# Substitutions in an antibody Fv against a MarR family regulator

The target is a DNA-binding transcriptional regulator of the MarR family: MTSTARSLDATELGAYFALIEASSLLRHAVEQQLGEVAGLSYVQFQLLATLGDAPGGSRRMTDLADGVVYSRSGLTYQAQTLERRGLVTRAPAPDDERSVTVSITDEGRAVLADVLPGHVGVVDDLLLAPLTRQDVETLAEILTRARDHMRRTPPRSAARRRRRAAGPGATT

The starting Fv, with its heavy chain (HC) and light chain (LC) each numbered sequentially: VH: EVQLVESGGGLVQPGGSLRLSCAASGFNFKHYVMHWVRQAPGKGLEWVSAITGSESNTYYADSVKGRFTISRDNSKNTLYLQMNSLRAEDTAVYYCAREVVPHPNFDVSVWGQGTLVTVSS VL: DIQMTQSPSSLSASVGDRVTITCQASQDIDVFLNWYQQKPGKAPKLLIYDASSLQTGVPSRFSGSGSGTDFTFTISSLQPEDIATYYCQQYLYEPYTFGQGTKVEIK

All structures and outcomes here are computed predictions rather than measurements, and real binding may differ.

## Design 1: HC F106D

Determine whether HC F106D retains, exceeds or falls short of the predicted binding of the starting design, which serves as the reference.

Result: It falls short. In CDR-H3, HC Phe106 lies against Gln32, Gly35 and Glu36 on a target helix. The aspartate variant cannot be placed confidently, but it probably suffers from losing a broad ring and bringing negative charge near Glu36.

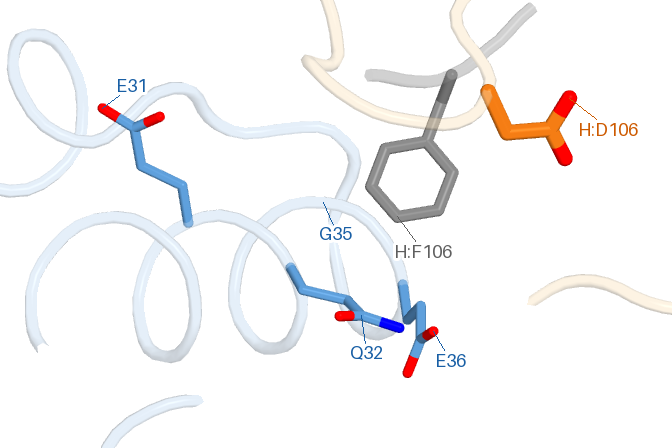
HC F106D near target Gln32, Gly35 and Glu36, with the old side chain gray, the new one orange and target residues blue. Throughout, dashed lines are the polar contacts of just the one model drawn; only those that persist from model to model count as bonds in the text.

## Design 2: HC G53Y

Predict the consequence of HC G53Y for target engagement.

Result: Weaker engagement is expected. HC Gly53, in CDR-H2, only grazes target Glu107, and no reliable complex emerges with tyrosine. The loop may lack room for a ring, or need a backbone shape that glycine adopts more easily.

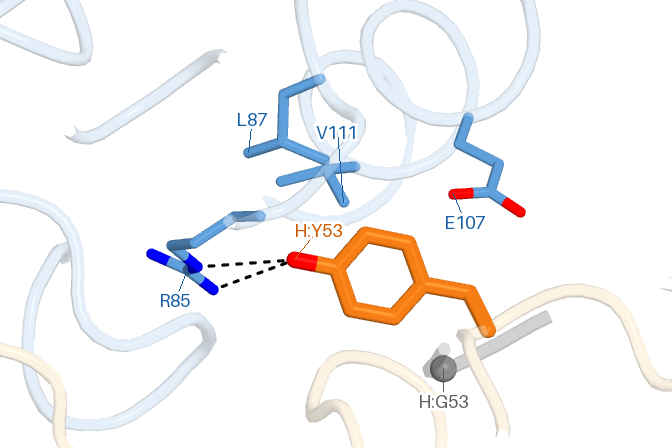
HC G53Y with target Arg85, Leu87, Glu107 and Val111.

## Design 3: HC H31Y

Does HC H31Y help or hurt predicted binding?

Result: It hurts. HC His31 of CDR-H1 nestles against target Ala38, Val111 and Asp114, hydrogen bonding to Asp114 through its side chain and to target Arg85 through its backbone. Tyrosine's placement is uncertain, but it is plausibly too long to keep both the fit and the bond to Asp114.

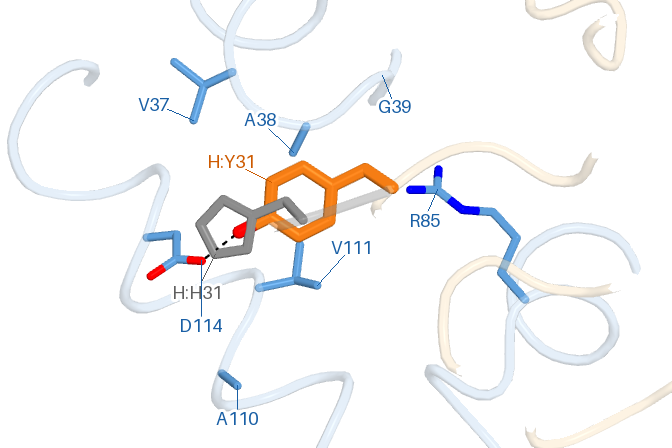
HC H31Y with target Ala38, Arg85, Val111 and Asp114.

## Design 4: HC Y32W

Does HC Y32W reduce the binder's predicted affinity for the target?

Result: Yes, it reduces it. HC Tyr32, in CDR-H1, rests on the target loop at Ala38 and Gly39 and hydrogen bonds to the backbone of target Gly35 and Gly39. Tryptophan yields no trustworthy arrangement. Bulkier and lacking the hydroxyl, it may be unable to meet that backbone in the same way.

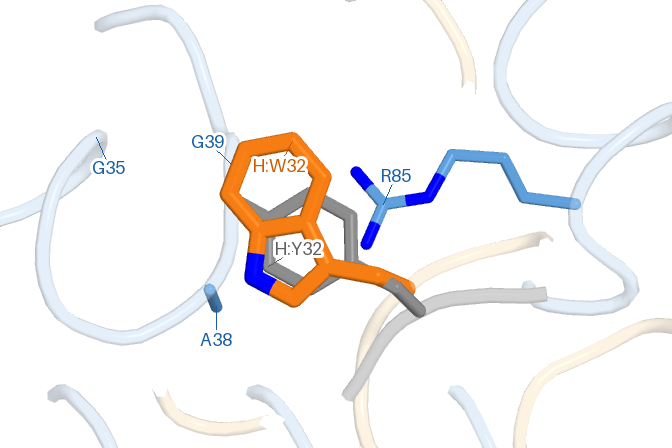
HC Y32W with target Gly35, Ala38, Gly39 and Arg85.

## Design 5: LC Y91N and LC Y96F

Would LC Y91N with LC Y96F leave the Fv binding any differently from the reference?

Result: Yes, it is predicted to bind more weakly. Both CDR-L3 tyrosines lean on target Arg84, whose flat charged group suits aromatic neighbors. One substitution removes a ring and the other a hydroxyl. Either loss could matter, and the variant's contacts are too uncertain to decide between them.

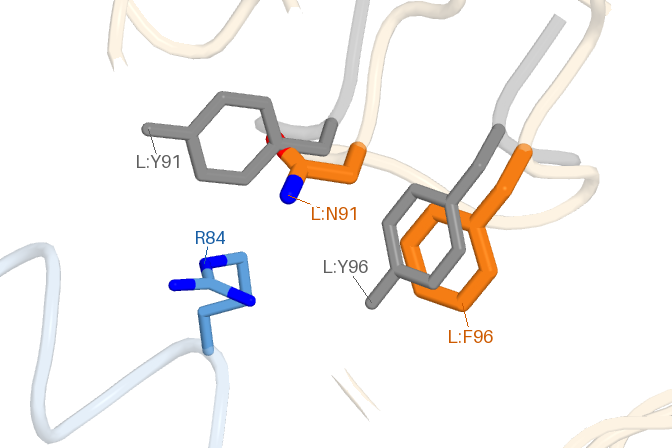
LC Y91N and LC Y96F with target Arg84.

## Design 6: HC E55G

Determine whether HC E55G retains, exceeds or falls short of the reference's predicted binding.

Result: It exceeds it, and this design becomes the reference. Neither glutamate nor glycine at this CDR-H2 position holds a steady target contact, so direct contacts do not explain the gain. Elsewhere, HC Asn28 adds a hydrogen bond to target Asp114. Glycine may relax the loop or relieve repulsion from target Glu107.

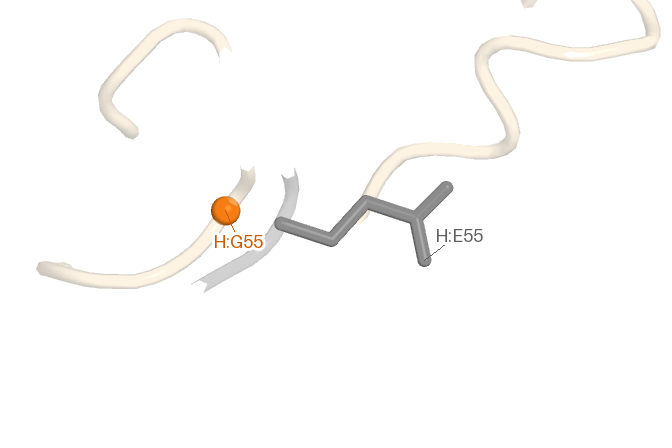
HC E55G, with no target residue near enough to draw.

## Design 7: LC F32E and LC D50S

Predict the consequence of LC F32E with LC D50S for target engagement.

Result: Much weaker engagement is expected. LC Phe32 (CDR-L1) sits against Tyr77 and Gln80 on a target helix, while LC Asp50 (CDR-L2) touches Tyr77 and hydrogen bonds to it. The variant has no dependable placement. Glutamate presumably forfeits the aromatic packing and serine may not reach Tyr77, but their effects cannot be separated.

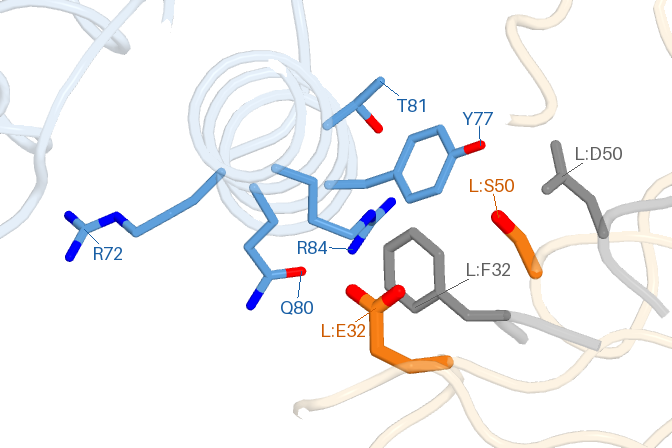
LC F32E and LC D50S with target Tyr77, Gln80 and Arg84.

## Design 8: HC Y32T and HC G53R

Does combining HC Y32T and HC G53R help or hurt predicted binding?

Result: It hurts greatly. In the reference, HC Tyr32 bonds to the backbone of target Gly35 and Gly39, and the HC Gly53 backbone bonds to target Glu107. The new complex is uncertain. Threonine is probably too short to replace tyrosine, and arginine may crowd CDR-H2 despite a charge that complements Glu107. Either could be responsible.

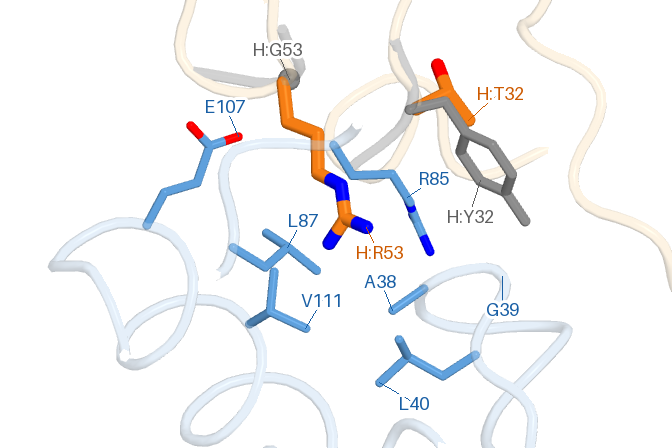
HC Y32T and HC G53R laid onto the reference pose, with target Ala38, Gly39, Arg85 and Glu107.

## Design 9: HC N105D

Does HC N105D reduce the binder's predicted affinity?

Result: No, it leaves it about the same, and the reference stands. HC Asn105 in CDR-H3 brushes target His28, Glu31 and Gln32, and aspartate still brushes His28 and Gln32. Such light contact may explain why a similarly shaped residue is tolerated. A new hydrogen bond from HC Thr52 to target Glu107 brings no evident net benefit.

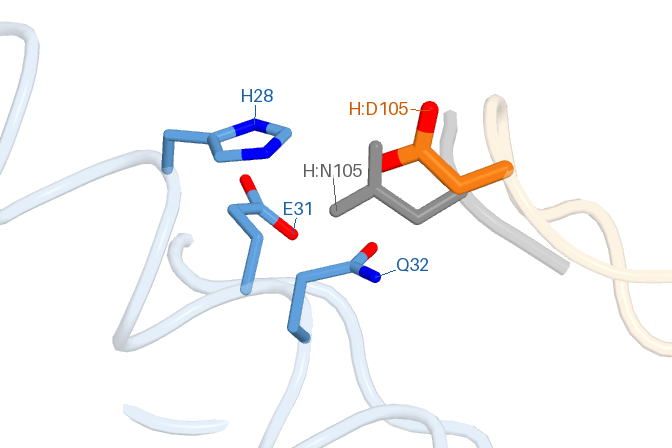
HC N105D with target His28, Glu31 and Gln32.

## Design 10: HC P102D

Would HC P102D leave the Fv binding any differently from the reference?

Result: No, essentially no difference is predicted, and proline stays. HC Pro102 in CDR-H3 scarcely reaches target Tyr77, and aspartate makes only glancing contact with target Ser41 and Tyr77. The position seems to contribute little directly. Neighboring HC Val101 loses its packing against target Gly39 without apparent cost.

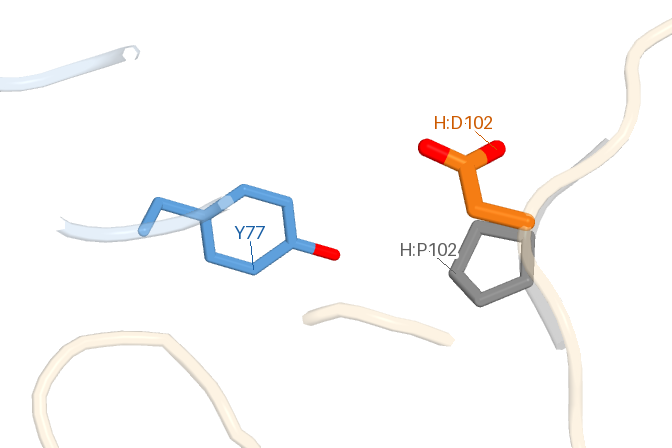
HC P102D with target Tyr77.

## Design 11: LC Y91D and LC E94R

Determine whether LC Y91D with LC E94R retains, exceeds or falls short of the reference's predicted binding.

Result: It exceeds it, and both substitutions join HC E55G in the reference. In CDR-L3, LC Asp91 keeps the backbone hydrogen bond that tyrosine makes to target Arg84 and replaces ring packing with a salt bridge. LC Glu94 has no lasting target contact, whereas LC Arg94 hydrogen bonds to the Arg84 backbone.

Elsewhere, HC Asn105 gains packing and a hydrogen bond with target Gln32, and LC Leu92 settles against target Gln80. HC Asn28 loses its bond to target Asp114, and HC Glu99 its packing and salt bridge with target Arg85. Fuller polar pairing with Arg84 may outweigh these losses, though neither substitution can be credited alone.

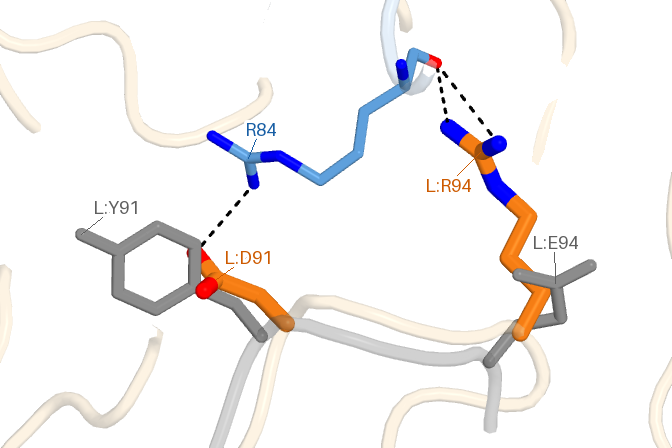
LC Y91D and LC E94R with target Arg84.

## Design 12: LC D91G

Predict the consequence of LC D91G for target engagement.

Result: Little change is expected, and the reference keeps LC Asp91. Glycine preserves the backbone bond to target Arg84 but gives up the salt bridge, and LC Leu92 loses its packing against target Gln80. LC Asp50 now forms a salt bridge with Arg84, which may compensate. The acidic side chain at LC position 91 thus appears dispensable.

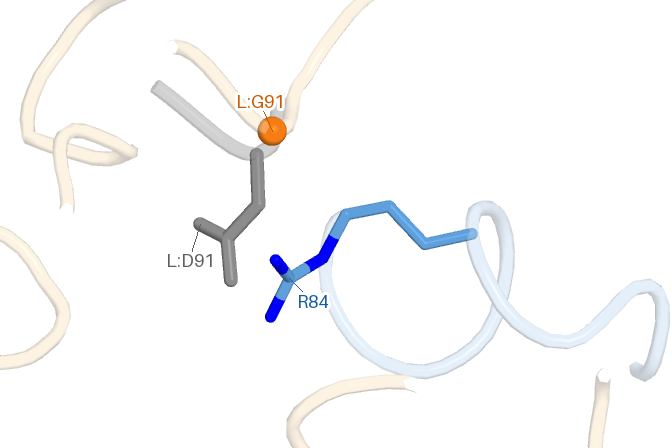
LC D91G with target Arg84.

## Design 13: HC V101D

Does HC V101D help or hurt predicted binding?

Result: It hurts badly. HC Val101 in CDR-H3 presses against Gly39 in the target loop. With aspartate, no convincing bound structure emerges. A likely reason is that a carboxylate would have to shed water to occupy a spot suited to a small nonpolar group.

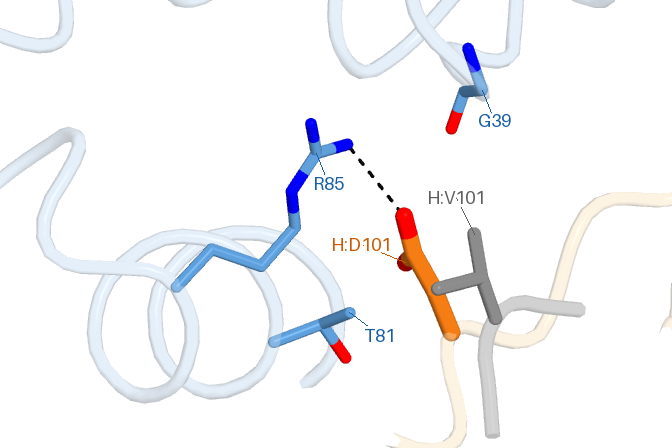
HC V101D with target Gly39, Thr81 and Arg85.

## Design 14: HC P104R and LC D50V

Do HC P104R and LC D50V together reduce the binder's predicted affinity?

Result: Yes, they reduce it sharply. HC Pro104 in CDR-H3 only skims target Glu31, while LC Asp50 packs against target Tyr77 and hydrogen bonds to it. The variant's contacts are unresolved. Valine's side chain cannot make that bond, and losing proline may loosen CDR-H3, so either substitution could contribute.

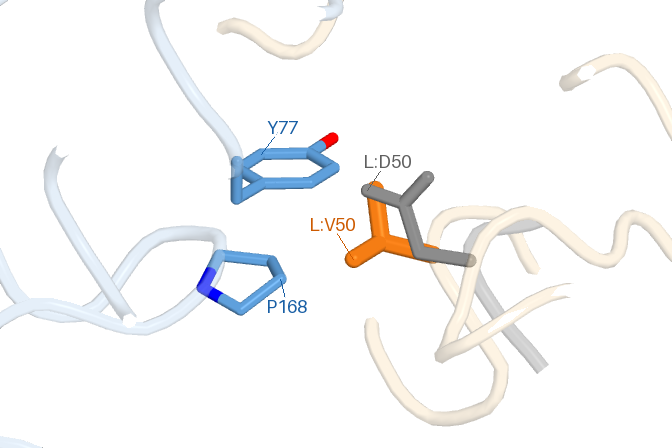
LC D50V with target Tyr77 and Pro168.

## Design 15: HC S54G

Would HC S54G leave the Fv binding any differently from the reference?

Result: Yes, it is predicted to bind more strongly and becomes the reference. HC Ser54 in CDR-H2 lies against target Glu107 and hydrogen bonds to it through both side chain and backbone. Glycine keeps only the backbone bond, and HC Gly53 loses its own. However, HC Gly55 and HC Ser56 gain backbone bonds to Glu107, and HC Ser56 also packs against it. The more flexible loop probably curls around the carboxylate, offering it backbone NH groups.

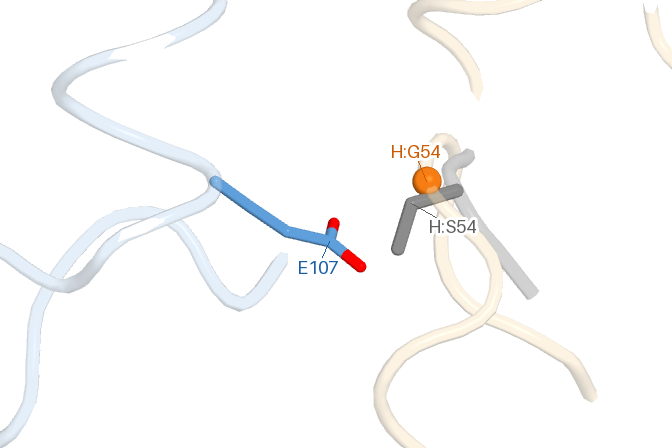
HC S54G with target Glu107.

## Design 16: HC P102L

Determine whether HC P102L retains, exceeds or falls short of the reference's predicted binding.

Result: It falls short. HC Pro102 lightly touches target Tyr77 and Arg84. Leucine packs against Tyr77, and HC Pro104 gains packing against target Glu31, so the contacts do not explain the decline. Since aspartate is tolerated here in an earlier reference, leucine's bulk is a likelier cause than the loss of proline.

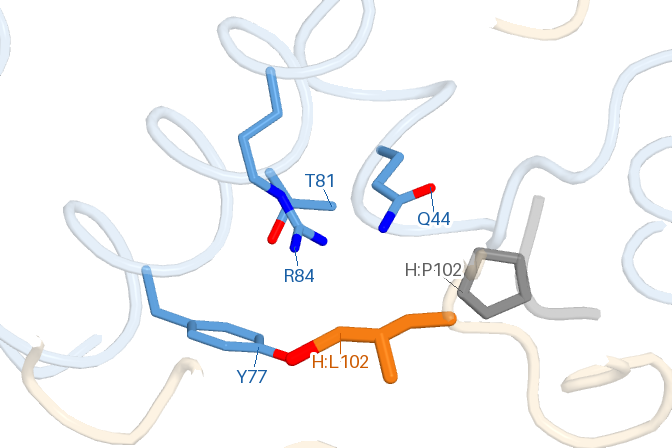
HC P102L with target Gln44, Tyr77, Thr81 and Arg84.

## Design 17: HC H31Y and HC T52G

Predict the consequence of HC H31Y with HC T52G for target engagement.

Result: Far weaker engagement is expected. HC His31 bonds to target Asp114 and Arg85, and HC Thr52 in CDR-H2 bonds to target Glu107. The variant cannot be positioned reliably. HC H31Y is unfavorable alone in the starting design, and removing the threonine hydroxyl may add to the cost, though HC T52G is not tested separately.

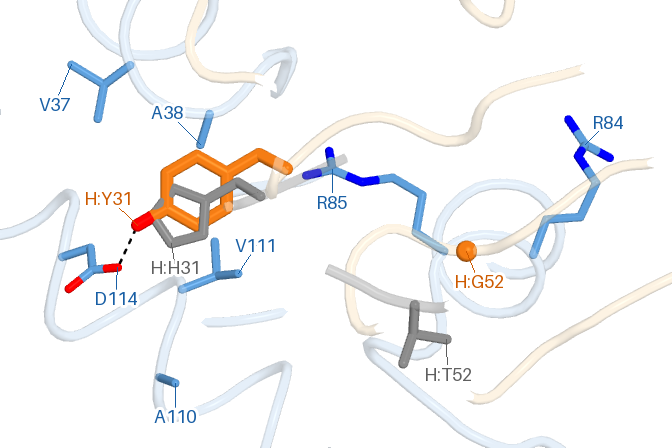
HC H31Y and HC T52G with target Ala38, Arg85, Val111 and Asp114.

## The resulting Fv

Design 15 is the best overall, carrying HC S54G, HC E55G, LC Y91D and LC E94R. Its predicted binding is far better than that of the starting design, and its interface is modelled with moderate confidence.

Its sequence: VH: EVQLVESGGGLVQPGGSLRLSCAASGFNFKHYVMHWVRQAPGKGLEWVSAITGGGSNTYYADSVKGRFTISRDNSKNTLYLQMNSLRAEDTAVYYCAREVVPHPNFDVSVWGQGTLVTVSS VL: DIQMTQSPSSLSASVGDRVTITCQASQDIDVFLNWYQQKPGKAPKLLIYDASSLQTGVPSRFSGSGSGTDFTFTISSLQPEDIATYYCQQDLYRPYTFGQGTKVEIK

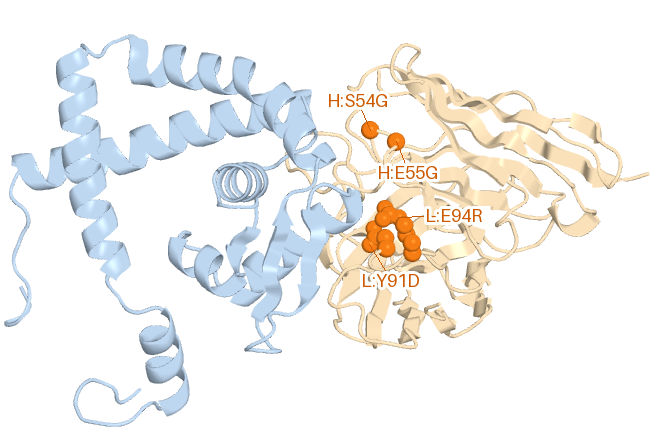
The whole complex, with the target pale blue, the binder pale orange and side chains that differ from the start as orange spheres.

## What this target wants from a binder

In CDR-H1, the predictions favor HC His31 against target Val111 and Asp114, and HC Tyr32 bonding to the target backbone at Gly39. In CDR-H2, they favor glycines at HC positions 53 to 55, in a loop that holds target Glu107 through its backbone and the flanking HC Thr52 and HC Ser56. In CDR-H3, they favor nonpolar packing, with HC Val101 on target Gly39 and HC Phe106 on target Gly35 and Glu36.

On the light chain, the favored arrangement meets target Tyr77 with aromatic LC Phe32 and hydrogen-bonding LC Asp50. Target Arg84 receives polar partners in LC Asp91 and LC Arg94, although glycine serves about as well at LC position 91. These preferences rest mostly on paired substitutions.

The predictions argue against larger rings at HC positions 31 and 32, bulky side chains at HC positions 53 and 102, and aspartate in place of HC Val101 or HC Phe106. Aspartate is tolerated at HC positions 102 and 105 when they make only light contact, so the cost of a charge appears to depend on what it displaces.